Antibody Fv designs against a Costars domain-containing protein

The site on this Costars domain-containing protein from Rhabditida posed a problem of mixed chemistry. Its helices set acidic and basic side chains among aromatic and aliphatic ones, with a proline-rich loop nearby. An antibody had to cover the nonpolar surface without stranding polar groups away from water. Nothing here was measured: all structures and effects on binding were computed predictions.

Target sequence: MTIVSPMWIPKIAPCFPKHIEREMVQVCEVIVEYGRVSKRTGQVAIQFGELFRVYQFISDKVVGMLLRARKHKMVDFEGEMLFQRRDEEVVITLLWTPEQIAAALAK

Starting Fv: VH: DVQLKQSGSSLVQPSQSLSVTCTVSGFPLILYRIHWVRQSPGKGLEWLGVIGLFIGSLYNAAFISRLSITKDNSKSQVFFKMNSLQARDTAIYYCARYERTNGGRPSMAYWGQGTSVTVSS VL: DIQVTQTPSSLSASLGGKVTITCKTSQDVFEYFAWYQHKPGKGPRLLIHYASTLQPGIPSRFSGSGSGRDYSFSISNLEPEDIATYYCLQSIMVFTFGGGTKLEIK

Predicted structure:
């Protein structure tokens, strides 16, 4: 039996302007705190409507930050855009673990 | 298994600062918010602030000018500092862990033993 | 910050009876709302979170309800161990306790 070497994950962290990284991480923190953990996958998810209601106590930029976070593979959700009334039931899934987020910030 | 252990009681002179350390065990601090609450004889329970996972602290507006909450994840410690204490700040100060239950709704279910603080007049 | 008004400030009731405590918030808190029991010499005890969900180990004679800006908490079949002060908490981002309700059993 040949044991395949562990796939070496590149040491490359996402490269963002510092304030954009902070805002994307803040969205992820809110998803971790208010979302639900899937027992099947271990991933944290939240409906867009619930995230929007909570996030109004932080900033009005949540849709923009979600779109950027999806571009960087930090979250996933269906649809090209998110509209407050139309998309309240769209599920936002966090693709990074809390440990991965913490490791990215430590750099 | 989950424990929050606070530093002991303090007698503080007016205008001085209070520092309380909350040392946690049984869970990784980086994954949980830690809240601070006080109980005073005249006002009951008051929420003071919280330190978040990654982004820092949020404070009760009445305390924001004199309150600082910081942490060291590697030591599992949260540091509460409040400046310019007055007699009305005499209270028992608690740290508490945010608990995700039934889909991650926020609540404070695990509490430290409390730190009794007396501000002498 | 969100204001929370808790009524009444004190209650007296008979063993086996039922009491109800209410809290109103200055804005919708979307059921991010909890109820605590506090006895002298002990730390606060979480009874109910998300407006109506009982914490594990809490007897079913405790209940909560409400939405929007209006929340209620009830204890039925009152027992002597229920003598305490009760607090509501709005728990959306920046938290606010109600002023408390001291419960006595006559």
């Amino acid at each position: 039996m040949t044991i395949v070497s562990p796939m070496w994950i590149p040491k490359i962290a996402p490269c963002f302007p510092k304030h954009i990284e902070r805002e994307m991480v803040q969205v992820c923190e809110v998803i971790v705190e208010y979302g639900r953990v899937s027992k099947r996958t271990g991933q944290v998810a939240i409906q867009f409507g619930e995230l929007f209601r909570v996030y109004q106590f932080i900033s009005d930029k949540v849709v923009g930050m979600l779109l950027r976070a999806r571009k960087h593979k930090m979250v996933d959700f269906e649809g090209e855009m998110l509209f407050q009334r139309r998309d309240e039931e769209v599920v936002i899934t966090l693709l990074w673990t809390p440990e991965q987020i913490a490791a990215a910030l430590a750099k | 298994d989950v424990q929050l252990k606070q530093s002991g009681s303090s007698l503080v002179q007016p205008s001085q600062s209070l520092s309380v350390t909350c040392t946690v065990s049984g869970f990784p601090l980086i994954l949980y918010r830690i809240h601070w609450v006080r109980q005073s004889p005249g006002k009951g329970l008051e929420w003071l602030g919280v330190i978040g996972l990654f982004i820092g602290s949020l404070y009760n507006a009445a305390f924001i000018s004199r309150l600082s909450i910081t942490k060291d994840n590697s030591k599992s410690q949260v540091f509460f500092k409040m400046n310019s204490l007055q007699a009305r700040d005499t209270a028992i100060y608690y740290c508490a862990r945010y608990e995700r239950t039934n889909g991650g709704r926020p609540s404070m279910a695990y509490w430290g033993q409390g730190t009794s603080v007396t501000v002498s007049s | 910050d969100i204001q929370v008004t808790q009524t009444p400030s004190s209650l007296s009731a008979s063993l086996g009876g039922k009491v109800t405590i209410t809290c109103k918030t200055s804005q919708d808190v979307f059921e991010y709302f909890a109820w605590y029991q506090h006895k002298p010499g002990k730390g606060p005890r979480l009874l109910i979170h998300y407006a109506s969900t009982l914490q594990p180990g809490i007897p079913s004679r405790f209940s909560g309800s409400g939405s929007g800006r209006d929340y209620s908490f009830s204890i039925s079949n009152l027992e002597p161990e229920d003598i305490a002060t009760y607090y509501c908490l709005q728990s959306i981002m920046v938290f606010t306790f109600g002023g408390g309700t001291k419960l006595e059993i006559k």

Numbering was sequential along each chain, without an antibody numbering scheme. Binder residues were labelled heavy or light, and all other residues belonged to the target. The starting Fv served as the initial running best.

Design 1. With heavy Arg100 to Tyr and light Tyr32 to Ser, the predicted hold on the target was far weaker. Heavy Arg100 had hydrogen bonded to the backbone of Val32 and Gly35, while light Tyr32 had rested on Tyr34 and Val54 and hydrogen bonded to Glu50. The variant could not be placed reliably, so its contacts were unknown. Both mutations were dropped.

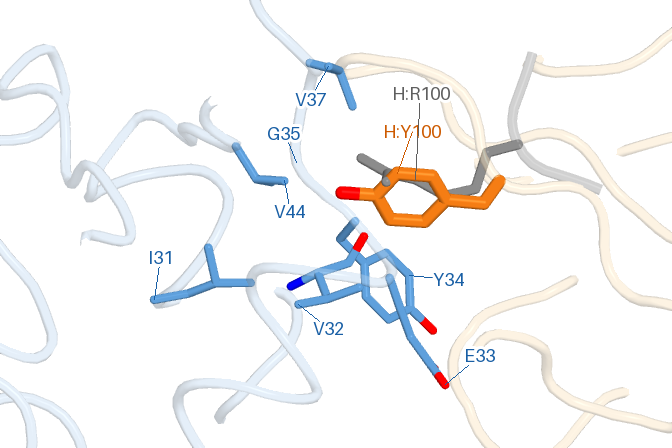
Heavy Arg100 to Tyr laid onto the earlier pose near Val32 and Gly35, with the old side chain gray, the new one orange and target residues blue. Throughout, dashed lines are the polar contacts of just the one model drawn; some don't hold up in repeat predictions, and the text doesn't count them.

Design 2. The computed verdict on heavy Leu31 to Arg, heavy Phe54 to Asp and light Ser91 to Asn was greatly reduced binding. No trustworthy pose emerged. Heavy Leu31 had touched Pro98, and heavy Phe54 had lain among Val25, Glu29, Pro98, Ile101, Ala102 and Leu105. A carboxylate on that largely nonpolar patch, beside a glutamate, was a plausible cause, though it was not tested alone.

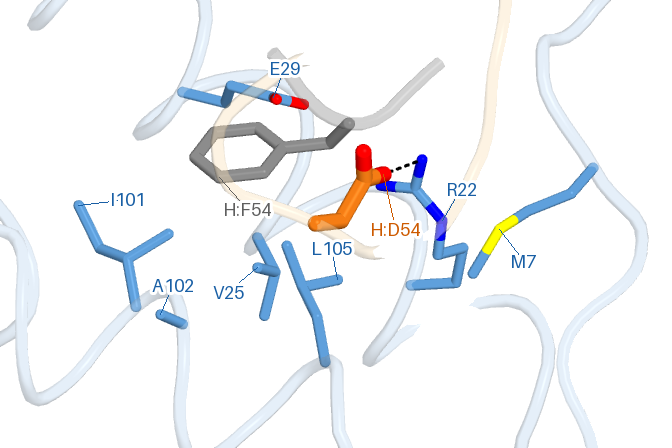
Heavy Phe54 to Asp, with Val25, Glu29, Ile101, Ala102 and Leu105.

Design 3. I called heavy Arg33 to Ser, heavy Leu53 to Met and light Gln27 to Val a predicted winner for binding. Heavy Ser33 replaced a salt bridge to Glu33 with a hydrogen bond. Heavy Met53 kept the backbone hydrogen bond to Glu29 and extended its reach to Val32 and Glu33, while light Val27 settled against Phe57, which the glutamine had only grazed. Broader packing may have outweighed the lost ion pair. All three were carried forward.

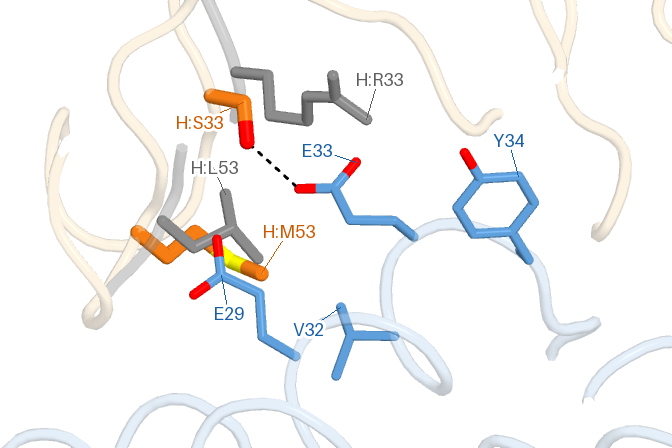
Heavy Leu53 to Met and heavy Arg33 to Ser, with Glu29, Val32 and Glu33.

Design 4. The heavy Ile30 to Val variant was predicted to bind about the same. The shorter side chain nearly lost touch with Ala102, while heavy Arg105 gained a salt bridge to Glu50 but also approached the like-charged Arg36. The running best stayed as it was.

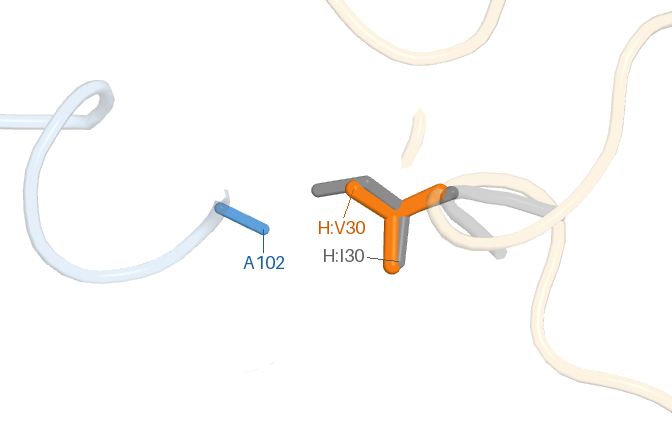
Heavy Ile30 to Val, with Ala102.

Design 5. The heavy Gly52 to Lys variant was a stronger predicted binder than the running best. Glycine had scarcely reached Glu29, whereas lysine lay against it and formed a salt bridge with Glu33. Backbone hydrogen bonds from heavy Ile55 to Glu29 and light Ile92 to Tyr34 disappeared. Gaining a side chain able to reach the target probably helped, and the mutation was kept.

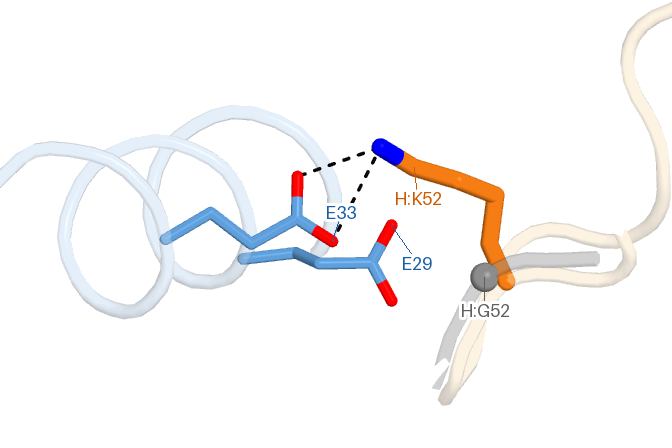
Heavy Gly52 to Lys, with Glu29 and Glu33.

Design 6. Summed up, the prediction for heavy Phe54 to Gly with light Ile92 to Thr was far worse. Heavy Gly54 only brushed Glu29 and Leu105, leaving the ring's patch largely uncovered. Light Thr92 retained Phe57 and gained a backbone hydrogen bond to Tyr34, but lost Val54, and the pose moved. As in design 2, I suspected the missing ring without being able to isolate it.

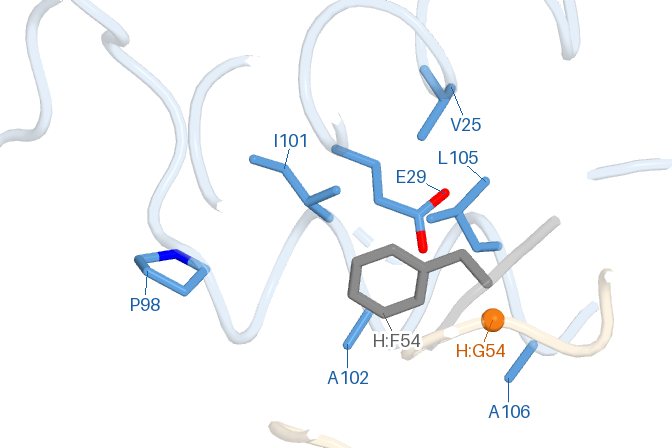
Heavy Phe54 to Gly, with Val25, Pro98, Ile101, Ala102 and Leu105.

Design 7. With heavy Tyr98 to Leu and light Met93 to Ile, the modelled hold on the target was stronger. Heavy Leu98 met Glu33 as the tyrosine had. Light Ile93 kept the backbone hydrogen bond to Tyr34 and the packing against Phe57 and Ile58, and added packing against Tyr34 and Val54, suggesting that its branched shape fitted this hydrophobic cluster. New hydrogen bonds linked heavy Asn102 to Val37, and heavy Arg105 and light Ser91 to Tyr34. The pair shared the credit and entered the running best.

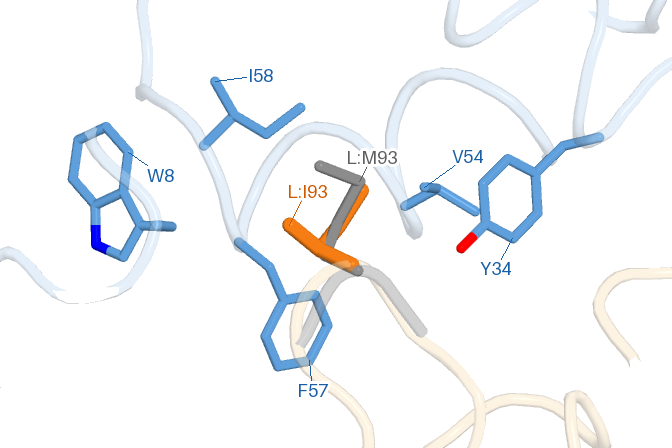
Light Met93 to Ile, with the old binder laid onto the new pose beside Tyr34, Val54, Phe57 and Ile58.

Design 8. The verdict on heavy Arg100 to Ser was essentially unchanged predicted binding. Contact moved from Val32 to Glu33, and heavy Asn102 lost its hydrogen bond to Val37. The arginine appeared dispensable in this background, but the mutation was not adopted.

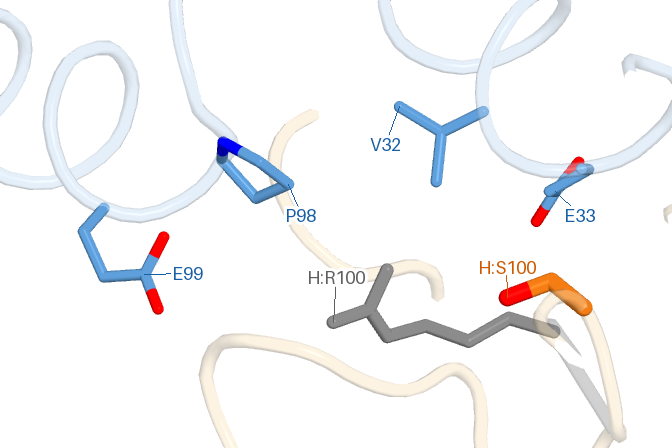
Heavy Arg100 to Ser, with Val32 and Glu33.

Design 9. I called heavy Ile30 to Val with light Asp28 to Val neutral for predicted binding. Heavy Val30 maintained contact with Ala102 this time, and light Val28 stayed at the fringe of Phe57, like the aspartate. Neither was retained.

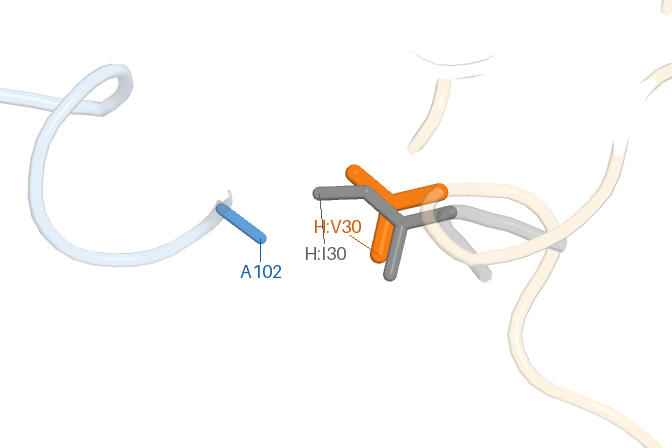
Heavy Ile30 to Val, with Ala102.

Design 10. Light Phe30 to Leu with light Val94 to Lys gave a variant expected to bind about the same. Light Leu30 held Arg53 and added Val54, while light Lys94 gave up Trp8 and found no lasting partner. The pose shifted, and gain and loss may have cancelled. The running best stood.

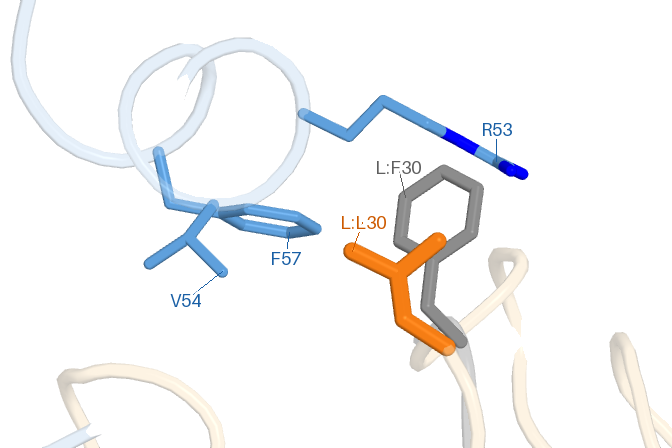
Light Phe30 to Leu, with Arg53, Val54 and Phe57.

Design 11. The variant with heavy Ser33 to Asn, heavy Met53 to Leu and light Ile93 to Asn was a much weaker predicted binder than the running best. Heavy Asn33 still hydrogen bonded to Glu33, but heavy Leu53 no longer reached that residue. Light Asn93 kept only Phe57, losing Tyr34, Val54 and Ile58, and the binder shifted. A polar amide probably suited that cluster poorly, although the other mutations may have contributed.

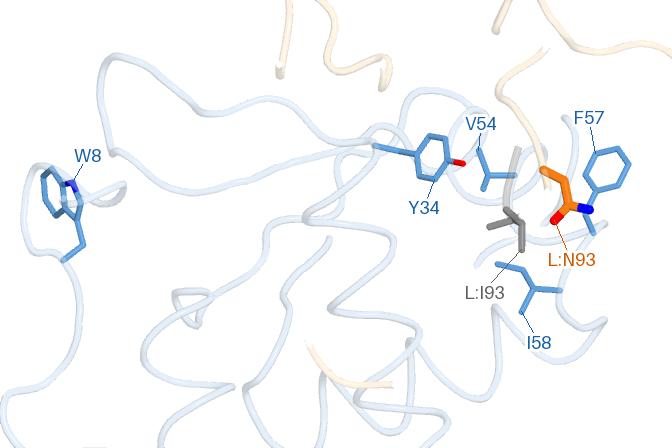
Light Ile93 to Asn, with Tyr34, Val54, Phe57 and Ile58.

Design 12. In a word, the prediction for heavy Ile30 to Leu, heavy Ser57 to Ala and heavy Asn102 to Asp was neutral. Heavy Leu30 still met Ala102, and heavy Ala57 skimmed the loop from Pro10 to Ile12 much as serine had. Heavy Asp102 lost Val37 and only grazed Arg36, suggesting that those contacts mattered little. None was kept.

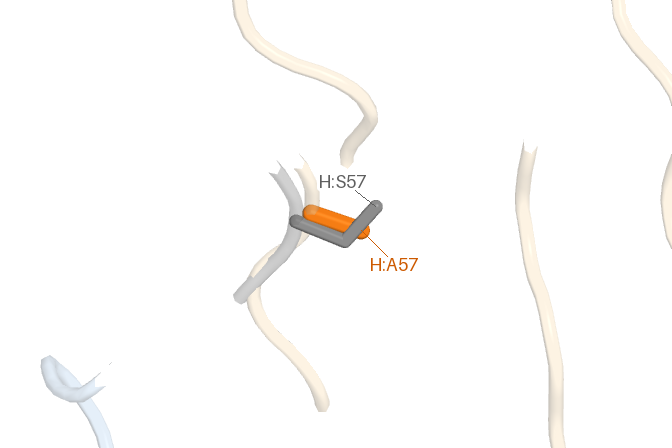
Heavy Ser57 to Ala, with no target residue near enough to be drawn.

Design 13. With light Tyr50 to Ser, light Ile93 to Leu and light Val94 to Asp, the computed hold on the target was weaker. Light Ser50 lost a faint contact with Glu50, and light Asp94 traded Trp8 for Met7. Light Leu93 kept Phe57 and Ile58 and picked up Trp8, but left Tyr34 and Val54. Hydrogen bonds to Tyr34 from heavy Arg105 and light Ser91 also went, though light Ile92 gained one. Side-chain shape at light 93 may have mattered beyond hydrophobicity.

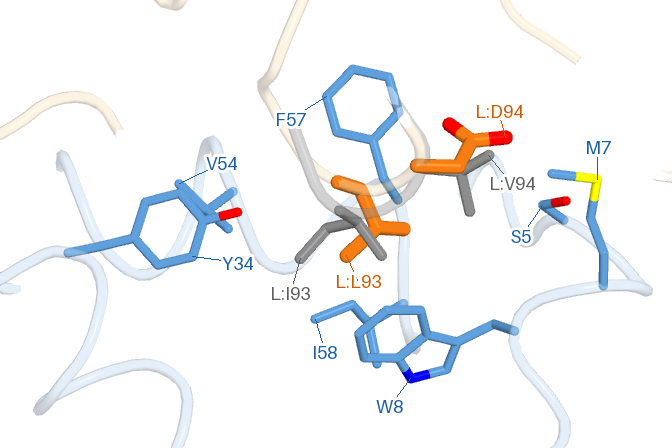
Light Ile93 to Leu and light Val94 to Asp, with Met7, Trp8, Tyr34, Phe57 and Ile58.

Design 14. The modelled verdict on heavy Asn102 to Asp alone was little change in binding. A salt bridge with Arg36 replaced the packing against Arg36 and Val37 and the hydrogen bond to the Val37 backbone. Charge pairing brought no evident net gain, so asparagine stayed.

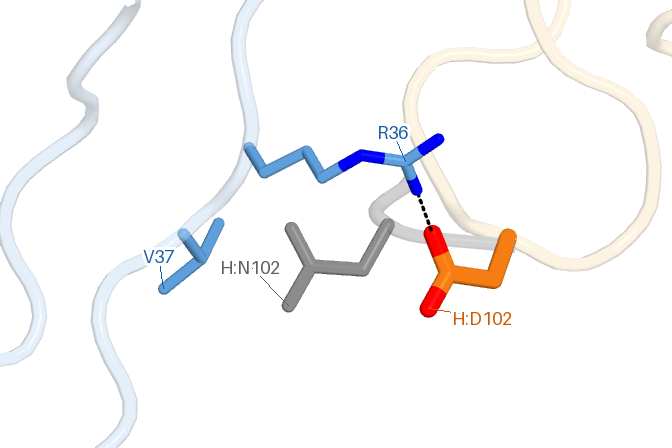
Heavy Asn102 to Asp, with Arg36 and Val37.

Design 15. I called heavy Lys52 to Ser with heavy Asn102 to Asp neutral for predicted binding. Heavy Ser52 gave up Glu29 and the Glu33 salt bridge and touched Trp8, while heavy Asp102 only brushed Val37 and Lys39. Heavy Ile55 also reached Trp8, and heavy Ser57 made a backbone hydrogen bond with Ile9. These loop contacts may have compensated, so the salt bridge seemed replaceable. The running best was retained.

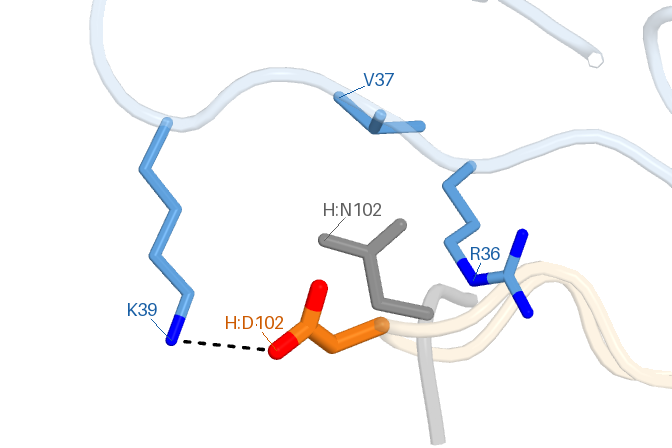
Heavy Asn102 to Asp, with Arg36, Val37 and Lys39.

Design 16. Heavy Ser57 to Val, light Ile92 to Tyr and light Ile93 to Phe gave a variant predicted to bind worse. Heavy Val57 left the target's loop. Light Tyr92 added Val54 and a backbone hydrogen bond to Tyr34, but light Phe93 lost both residues. The pose moved, and heavy Arg105 and heavy Pro106 also let go of Tyr34. The adjacent rings may have been too bulky.

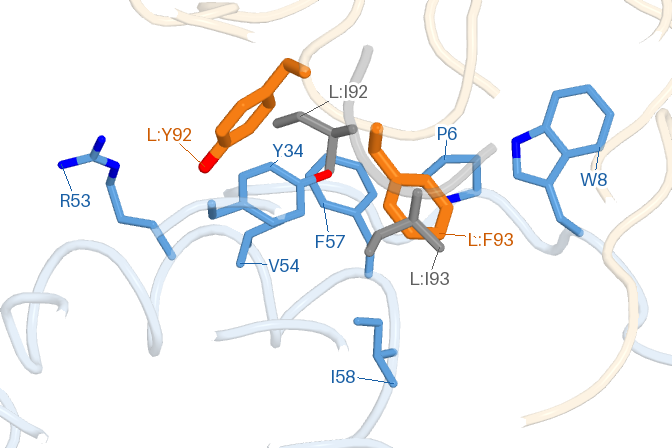
Light Ile93 to Phe and light Ile92 to Tyr, with Tyr34, Val54, Phe57 and Ile58.

Design 17. The variant with heavy Ile55 to Leu, heavy Ser57 to Ile and heavy Leu58 to Trp was a weaker predicted binder than the running best. Heavy Leu55 kept Val25 and Gln26, added Arg22 and exchanged packing on Glu29 for a backbone hydrogen bond. Heavy Ile57 had no stable contact, and heavy Trp58 left Trp8 and Pro10, merely grazing Gln26. Withdrawal from the proline-rich loop was a possible cost.

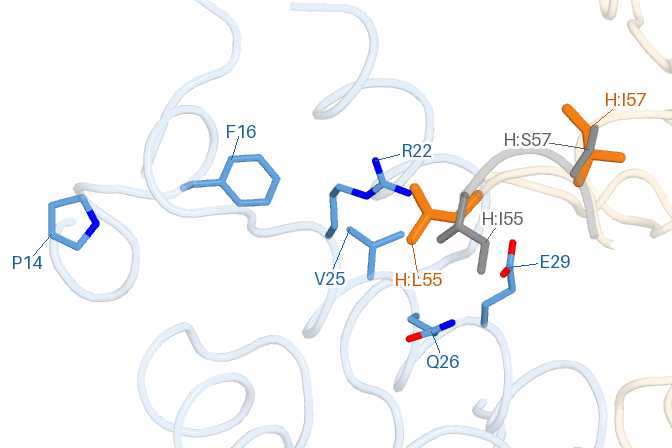
Heavy Ile55 to Leu and heavy Ser57 to Ile, with Arg22, Val25, Gln26 and Glu29.

Design 18. In a word, the prediction for heavy Gly56 to Arg, light Phe30 to Ser and light Tyr32 to His was worse. Heavy Arg56 lost the glycine's faint loop contacts, and light Ser30 scarcely reached Arg53, although light His32 preserved packing against Tyr34 and Val54. The pose shifted, and heavy Asn102 and heavy Arg105 lost their hydrogen bonds to the target backbone. The contacts did not single out a cause.

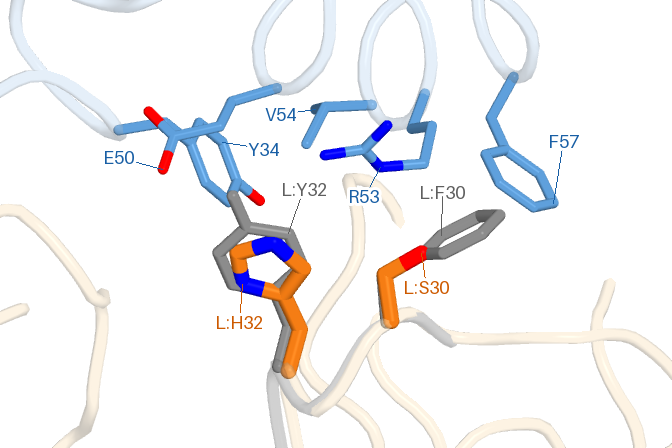
Light Tyr32 to His and light Phe30 to Ser, with Tyr34, Arg53 and Val54.

The overall best was design 7, with a confidently modelled interface and far better predicted binding than the start. It carried heavy Ser33, Lys52, Met53 and Leu98, and light Val27 and Ile93.

Final Fv: VH: DVQLKQSGSSLVQPSQSLSVTCTVSGFPLILYSIHWVRQSPGKGLEWLGVIKMFIGSLYNAAFISRLSITKDNSKSQVFFKMNSLQARDTAIYYCARLERTNGGRPSMAYWGQGTSVTVSS VL: DIQVTQTPSSLSASLGGKVTITCKTSVDVFEYFAWYQHKPGKGPRLLIHYASTLQPGIPSRFSGSGSGRDYSFSISNLEPEDIATYYCLQSIIVFTFGGGTKLEIK

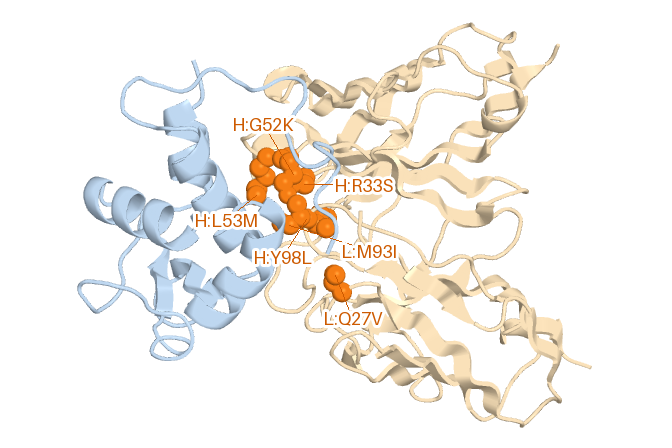
The whole final complex, with the target pale blue, the binder pale orange and side chains differing from the start as orange spheres.

The predictions favored covering two hydrophobic patches. One, around Val25, Pro98, Ile101, Ala102 and Leu105, took the aromatic ring of heavy Phe54. The other, around Tyr34, Val54, Phe57 and Ile58, took the branched light Ile93, supported by light Tyr32, Val27 and Ile92. Between them, Glu29 and Glu33 were met by a hydrogen bond from heavy Ser33, packing from heavy Met53 and heavy Lys52, and a replaceable salt bridge. Heavy 30 accepted different aliphatic residues, while heavy 100 and 102 tolerated small polar or acidic replacements, respectively.

The predictions disfavored variants with Asp or Gly at heavy 54, with Asn, Leu or Phe at light 93, with branched residues at heavy 57, or with light Tyr32 replaced. Each of those came with other mutations, so these cautions remained inferences. Overall, the predictions favored close nonpolar fit and preserved contact with Tyr34 over simply adding bulk or salt bridges.